Side-chain changes in a nanobody directed at UPF0102 protein MGEO_03835

The surface covered by the nanobody was made up of helical segments, strands and neighbouring loops of its target, UPF0102 protein MGEO_03835 from Rhodobacterales. The target sequence used here may represent a single domain of that protein.

Target sequence: MHRTNYHAGVSAEQAVARHYQDRGAVLRETRWRGRSGEIDLILSEGDRVVFVEVKKSRTHAQAVQRVTARQIGRIMRSAEDYLGRCPAGALTDARLDVALVDAEGRIDILPNASMGF

Starting nanobody (VHH) sequence: EVQLVESGGGVVQPGGSLRLSCAASGFTDSILAMYWYRQAAGIERELIASIILDGLISYVDSVKGRFTISRDNSENTMYLQMNSLRAEDTGLYYCASVVFGGRSLRTDYADYWGQGTLVTVSS

The predicted pose of the binder on its target:
């Protein structure tokens, strides 16, 4: 059975998690709370940790307009909390992506939304 | 045809400055982000600066305060102003872009790449 489209009623976060998993990532956490707020998704690509902020709007262009430096900073602070629990601590290879989801469930990934790790 | 063409590299003394340009042409998809990478001999390419849409900007720590990324919307050109250059800044500098419309997550994080411009910092 081949599924390339997400089903109606699946949350944008679930669709994005599936998108990464289909490409070999392992889902580790959803809606994980750090001291500075919630991280939508945390996945691993081998030893690399991938933090994902999910933004859904009518279009990808509208979704990306809702990405702000303040929000990126908040997510980064919470990501540091998570990394502190990892075996390599602050030396853990990590990145932050923003997943853009349009009204049709199509996903674009903006990789490396912050280099502050 | 989509092209990213870097220019502005050259030889400069330590403490000097250079301004790199990346001219984008032939794009039919909207550009989501643009990046500067650099590669020293024998080392993997490293991401050093990014600009997303209207100026969400990030730098790697080693260039913060010395390098400034900017974008000229009217000329579809990205710039990297490099000040207080050091010997360790020597390398081949690439621009790269991500467009709306998907790409592989497994290999590269950019849809298009330039051929690079050489920066040499030597006394």
């Amino acid at each position: 059975m081949h599924r390339t489209n997400y089903h109606a009623g699946v949350s944008a976060e679930q669709a994005v998690a599936r998108h990464y998993q289909d490409r070999g990532a392992v889902l580790r956490e959803t809606r994980w709370r750090g001291r500075s707020g919630e991280i939508d998704l945390i996945l691993s690509e081998g030893d690399r940790v991938v933090f994902v902020e999910v933004k859904k709007s009518r279009t990808h262009a509208q979704a990306v307009q809702r990405v702000t430096a303040r929000q990126i900073g908040r997510i980064m602070r919470s990501a540091e909390d998570y990394l502190g629990r990892c075996p390599a601590g602050a030396l853990t290879d990590a990145r932050l992506d923003v997943a853009l989801v349009d009204a049709e469930g199509r996903i674009d990934i903006l990789p490396n939304a912050s280099m502050g790790f | 045809e989509v092209q990213l063409v870097e220019s502005g590299g050259g030889v400069v003394q330590p403490g000097g400055s250079l301004r790199l340009s990346c001219a984008a042409s032939g794009f039919t998809d909207s550009i989501l982000a643009m990046y500067w990478y650099r590669q020293a001999a024998g080392i993997e390419r490293e991401l050093i600066a990014s600009i997303i849409l209207d100026g969400l900007i990030s730098y790697v720590d080693s260039v913060k305060g010395r390098f400034t990324i900017s974008r000229d919307n009217s000329e579809n050109t990205m710039y990297l102003q490099m000040n207080s250059l050091r010997a360790e800044d020597t390398g081949l500098y690439y621009c790269a872009s991500v467009v709306f419309g998907g790409r592989s997550l497994r290999t590269d994080y950019a849809d298009y790449w330039g051929q690079g411009t050489l920066v040499t910092v030597s006394s």

Residues were numbered sequentially along each chain, without an antibody numbering scheme. Each round compared a variant with the working design, the best sequence up to that point. No affinity was measured, and all structures and outcomes described here were computed predictions.

The first round changed L to T at position 56 in CDR2, where the leucine had rested against target V67 and A69. The variant was predicted to bind far worse and was dropped. It could not be placed reliably on the target, perhaps because the shorter, more polar threonine covered this nonpolar patch poorly.

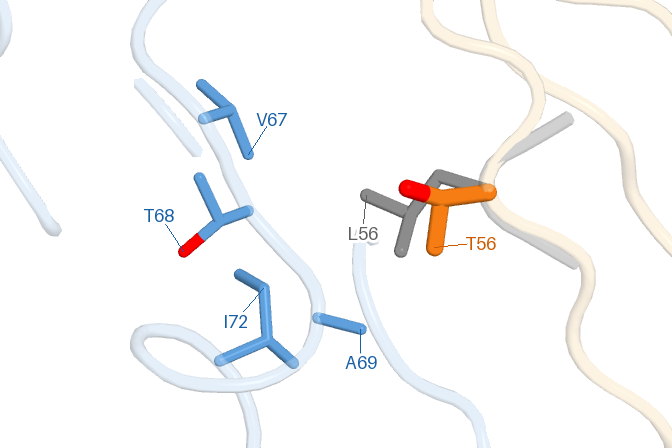
L to T at position 56, overlaid on the earlier pose, with the old side chain gray, the new one orange and target V67, T68, A69 and I72 blue. Each close-up shows one of several predicted models, with close polar atoms joined by dashes; the text counts only contacts that most of the models share.

In the second round, F to S at position 100 removed a CDR3 ring that had touched target H60, A61 and V64. Predicted affinity increased, and the serine was kept. It formed a hydrogen bond to H60, which may have preferred a small polar partner. Elsewhere, binder L32 exchanged target V64 and L100 for D108, binder I52 reached target A113, and binder S58 bonded to the backbone of target M115, suggesting that the whole interface had settled differently.

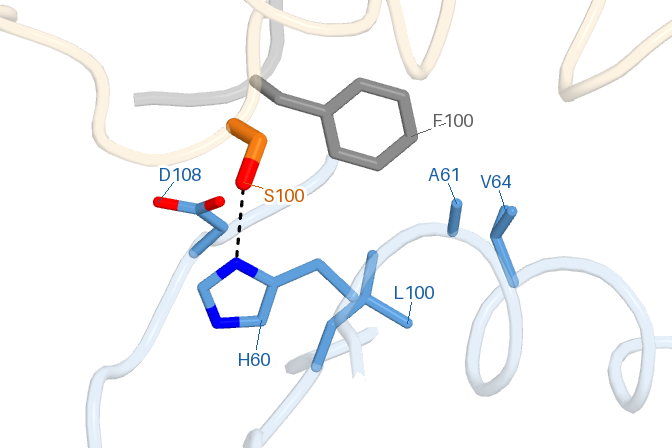
F to S at position 100, with target H60, A61, V64, L100 and D108.

Next came I to F at position 52 in CDR2, where isoleucine lay against target L110 and A113. This variant was a much poorer predicted binder and was set aside. No dependable model of the complex emerged; the larger, rigid ring may not have fitted the loop as it then stood.

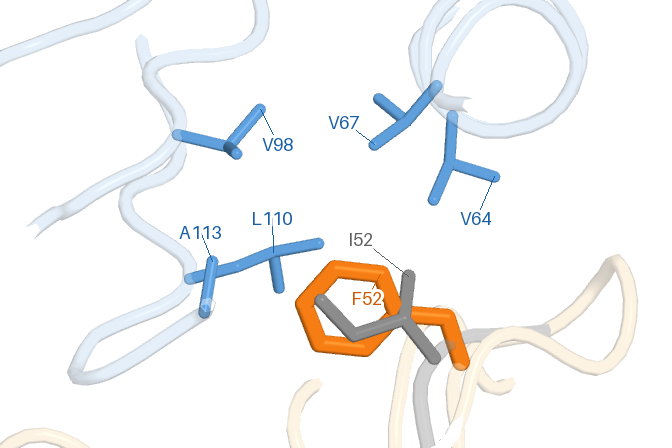
I to F at position 52, with target V64, V67, V98, L110 and A113.

The fourth round changed G to A at position 102, a CDR3 site that only grazed target D108. Predicted affinity decreased, so glycine stayed. Alanine made the same marginal contact, while binder I52 lost target A113. The added methyl group may have restricted the loop's backbone without supplying useful packing.

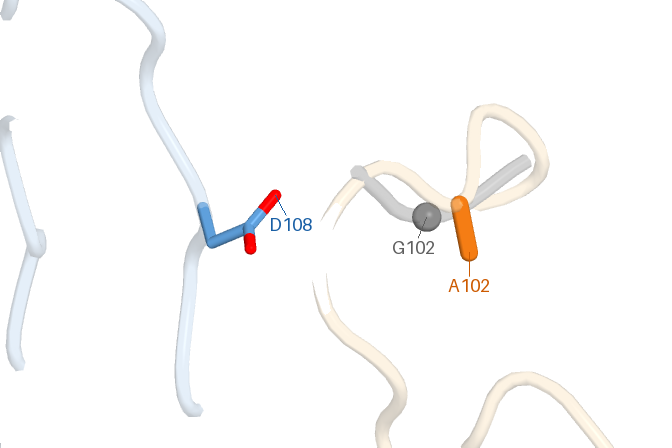
G to A at position 102, beside target D108.

The fifth round introduced A to P at position 110, where the CDR3 alanine had no consistent contact with the target. The result was expected to be a stronger binder and became the working design. The proline packed against target P111, and binder Y109 gained a hydrogen bond to target D108 along with packing against D108 and I109. Proline probably offered both a nonpolar surface and a stiffer backbone that positioned the neighbouring tyrosine.

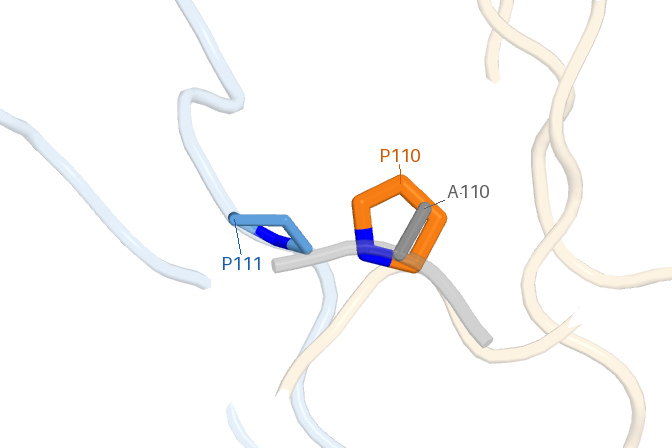
A to P at position 110, beside target P111.

On this new background, the sixth round repeated I to F at position 52, with the isoleucine still touching target L110 and A113. The variant was far inferior by the score and was discarded. Its placement was again uncertain, so the CDR3 proline had apparently done nothing to accommodate the ring.

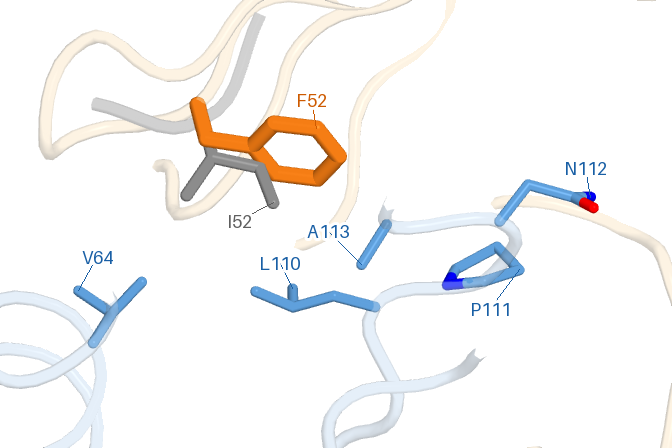
I to F at position 52, overlaid on the earlier pose, with target V64, L110, P111, N112 and A113.

The seventh round combined I to F at position 52 with Y to P at position 109. The isoleucine had the same partners as before, while the tyrosine lay against target D108, I109 and P111 and made hydrogen bonds to D108 and the I107 backbone. Predicted affinity fell sharply, and neither change was retained. No convincing complex was obtained. Proline could not have reproduced the tyrosine's side-chain bonding, but the phenylalanine alone had already caused a large loss.

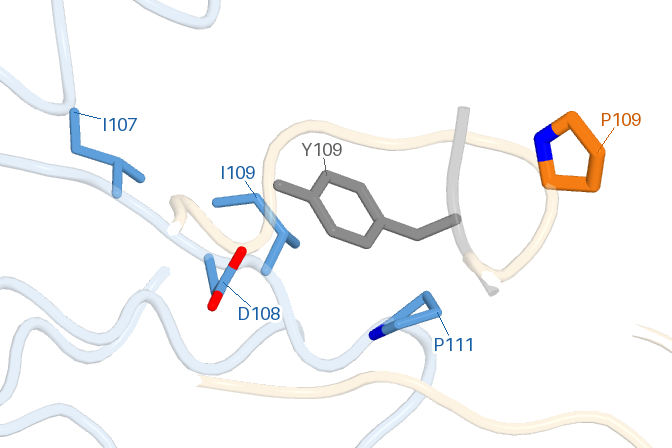
Y to P at position 109, overlaid on the earlier pose, with target I107, D108, I109 and P111.

The eighth round altered the same two contact sites, through I to F at position 52 and Y to T at position 109. This pair too was predicted to bind much worse, leaving the working design unchanged. The binding arrangement remained unresolved. Threonine kept a hydroxyl but lacked tyrosine's reach, although its effect could not be separated from that of the phenylalanine.

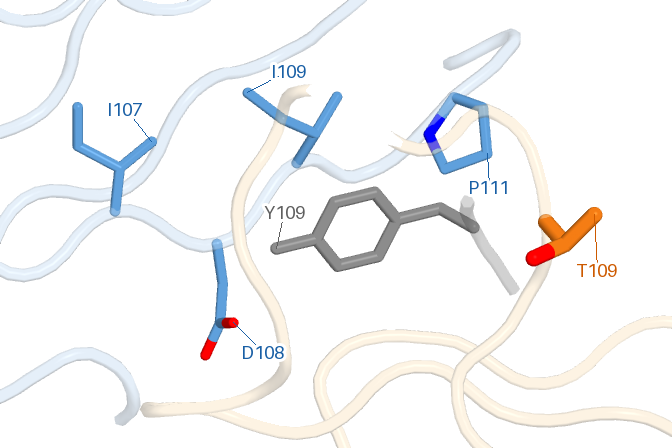
Y to T at position 109, overlaid on the earlier pose, with target I107, D108, I109 and P111.

In the ninth round, L to R at position 32 replaced a CDR1 leucine nestled among target H60, V64, D108 and L110. The variant was expected to be a far weaker binder and was rejected. It had no reliable position on the target. Despite the nearby acidic D108, this partly nonpolar site probably could not house a long, charged side chain.

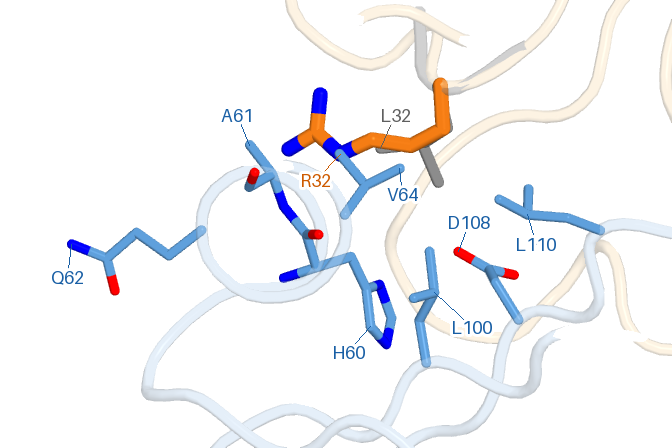
L to R at position 32, overlaid on the earlier pose, with target residues including H60, V64, L100, D108 and L110.

The tenth round changed S to R at position 100, replacing the serine bonded to target H60. Predicted affinity decreased greatly, and serine was retained. Arginine merely brushed target H60 and D108, and binder Y109 lost its contacts with target D108 and I109. Binder T107 gained contacts with target Y20, E45 and R95, suggesting that the bulky residue had pushed CDR3 into a less favourable arrangement.

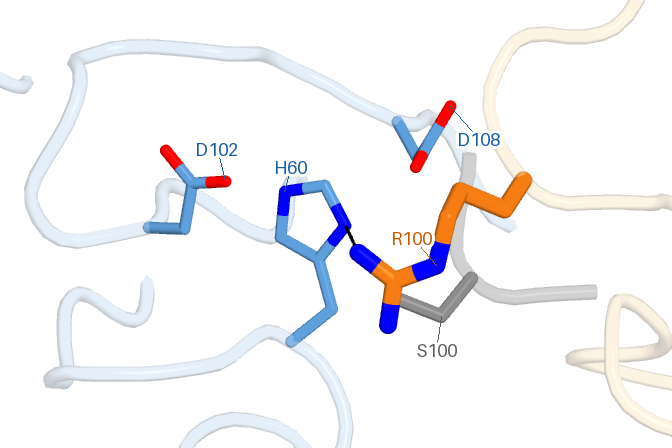
S to R at position 100, with target H60, D102 and D108.

The eleventh round paired S to R at position 100 with R to N at position 106, replacing both the partner of target H60 and a CDR3 arginine that scarcely reached target R23. The variant was a far poorer predicted binder and was not kept. No trustworthy contacts could be assigned, but the arginine at position 100 was plausibly enough to explain the loss.

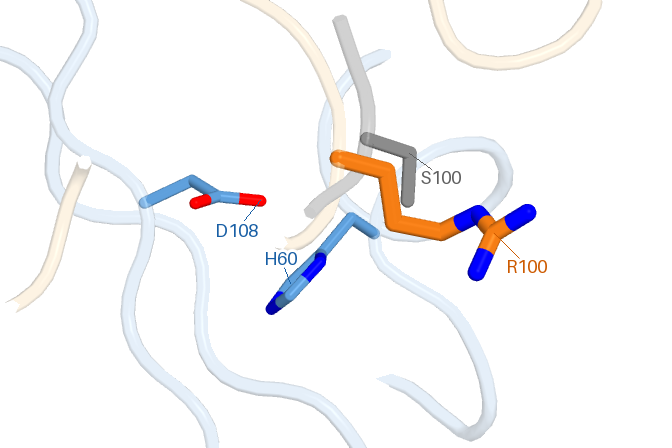
S to R at position 100, with target H60 and D108.

In the twelfth round, S to D at position 58 altered the CDR2 residue bonded to the backbone of target M115. The variant was superior by the score and was carried forward. Aspartate preserved the hydrogen bond and also packed against M115. The benefit may have come from this fuller contact, since no salt bridge appeared.

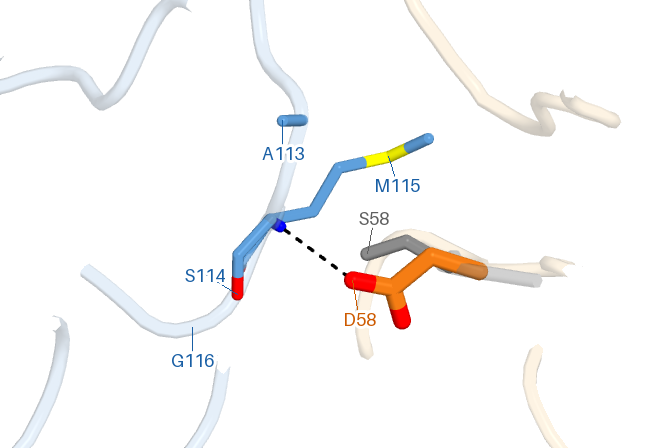
S to D at position 58, with target A113, S114, M115 and G116.

The thirteenth round joined I to F at position 52 with D to G at position 54. By then the isoleucine touched only target L110, and the aspartate had no lasting target contact. Predicted affinity increased, and both changes entered the working design. The phenylalanine lay among target V64, V67, L110 and A113, while the glycine skimmed target Q65. Binder A33 and L53 gained contacts with target L110 and A61, respectively. Binder R106 lost a backbone hydrogen bond to target R23, and binder D111 no longer sat close to the like-charged target D108.

Glycine may have freed CDR2 to seat the ring in this hydrophobic patch. It was never tested alone, however, and binder D58 had also arrived since the earlier phenylalanine variants, so no single change could be credited.

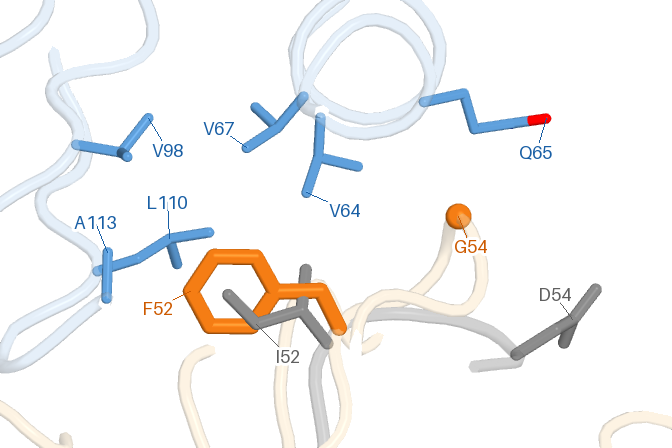
I to F at position 52 and D to G at position 54, with target V64, Q65, V67, V98, L110 and A113.

The fourteenth round changed F to M at position 52, where the ring contacted target V64, V67, L110 and A113. Predicted affinity was essentially unchanged, and phenylalanine stayed. Methionine reached the same residues, and binder L56 additionally touched target T68. The patch therefore seemed to need nonpolar bulk more than an aromatic ring.

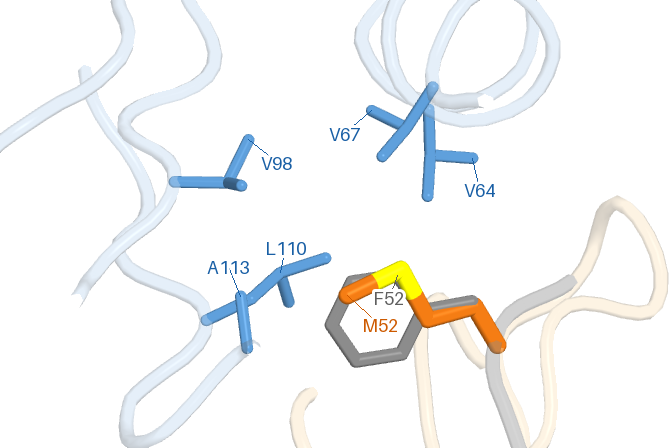
F to M at position 52, with target V64, V67, V98, L110 and A113.

The fifteenth round combined L to K at position 32 with L to D at position 56. The first leucine had touched target H60, L100 and D108, and the second target A69. The variant was predicted to bind far worse and was abandoned. It yielded no credible complex, probably because charged groups are costly to bury at sites suited to leucine. Either change, or both, could have been responsible.

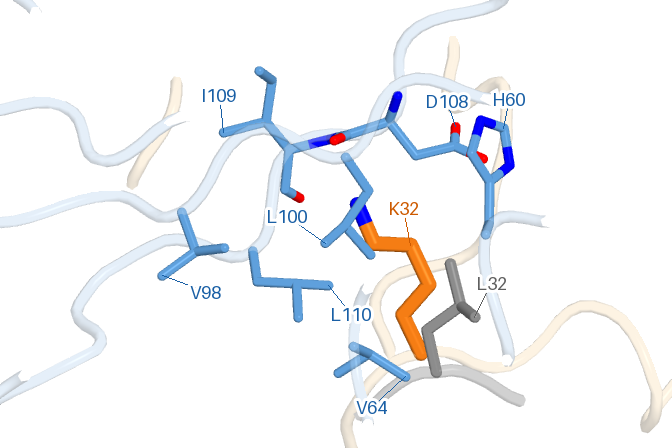
L to K at position 32, overlaid on the earlier pose, with target residues including H60, V64, L100, D108 and L110.

In the sixteenth round, F to Y at position 52 added a hydroxyl to the ring lying among target V64, V67, L110 and A113. The variant was expected to be a much weaker binder and was not adopted. Tyrosine kept those neighbours, but binder A33 lost target L110, and binder Y35 lost both its hydrogen bond and its packing with target P111. A new hydrogen bond from binder T107 to target R95 did not compensate. The hydroxyl probably fitted the nonpolar patch poorly and shifted CDR1 away.

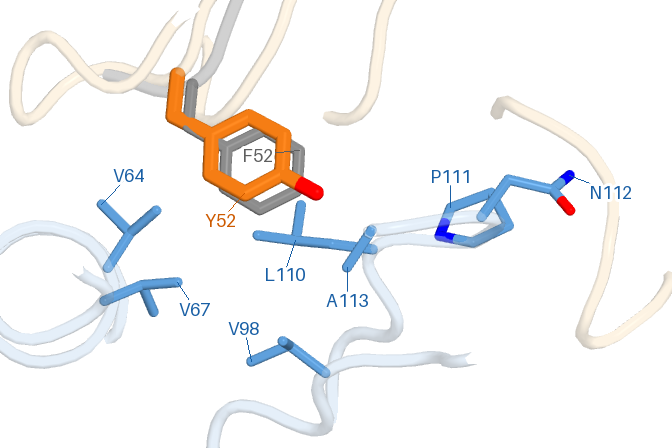
F to Y at position 52, with target residues including V64, V67, L110, P111 and A113.

The best design overall was that of the thirteenth round, a far better predicted binder than the starting nanobody. It carried I to F at position 52, D to G at position 54, S to D at position 58, F to S at position 100 and A to P at position 110, and its interface was modelled with confidence.

Final nanobody sequence: EVQLVESGGGVVQPGGSLRLSCAASGFTDSILAMYWYRQAAGIERELIASIFLGGLIDYVDSVKGRFTISRDNSENTMYLQMNSLRAEDTGLYYCASVVSGGRSLRTDYPDYWGQGTLVTVSS

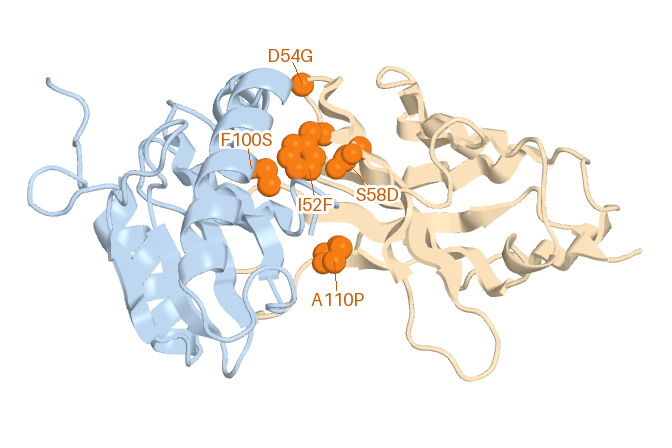
The whole final complex, with the target pale blue, the binder pale orange and side chains differing from the start shown as orange spheres.

Taken together, the predictions favoured a hydrophobic centre on the binder, with leucines at positions 32 and 56 and phenylalanine or methionine at 52, facing target V64, V67, L110 and A113. These larger residues at 52 fared well only in designs that also had glycine at 54 and aspartate at 58. Around this centre, the preferred binder residues were that aspartate against target M115, a small hydrogen-bonding serine at 100 against target H60, and proline at 110 against target P111. Binder Y35, G101 and Y109 also engaged the target strand from D108 to P111, although their separate contributions were not established. The predictions disfavoured positive charge at binder position 32, short polar residues at 56, a ring hydroxyl at 52, bulky side chains at 100, and alanine in place of glycine at 102.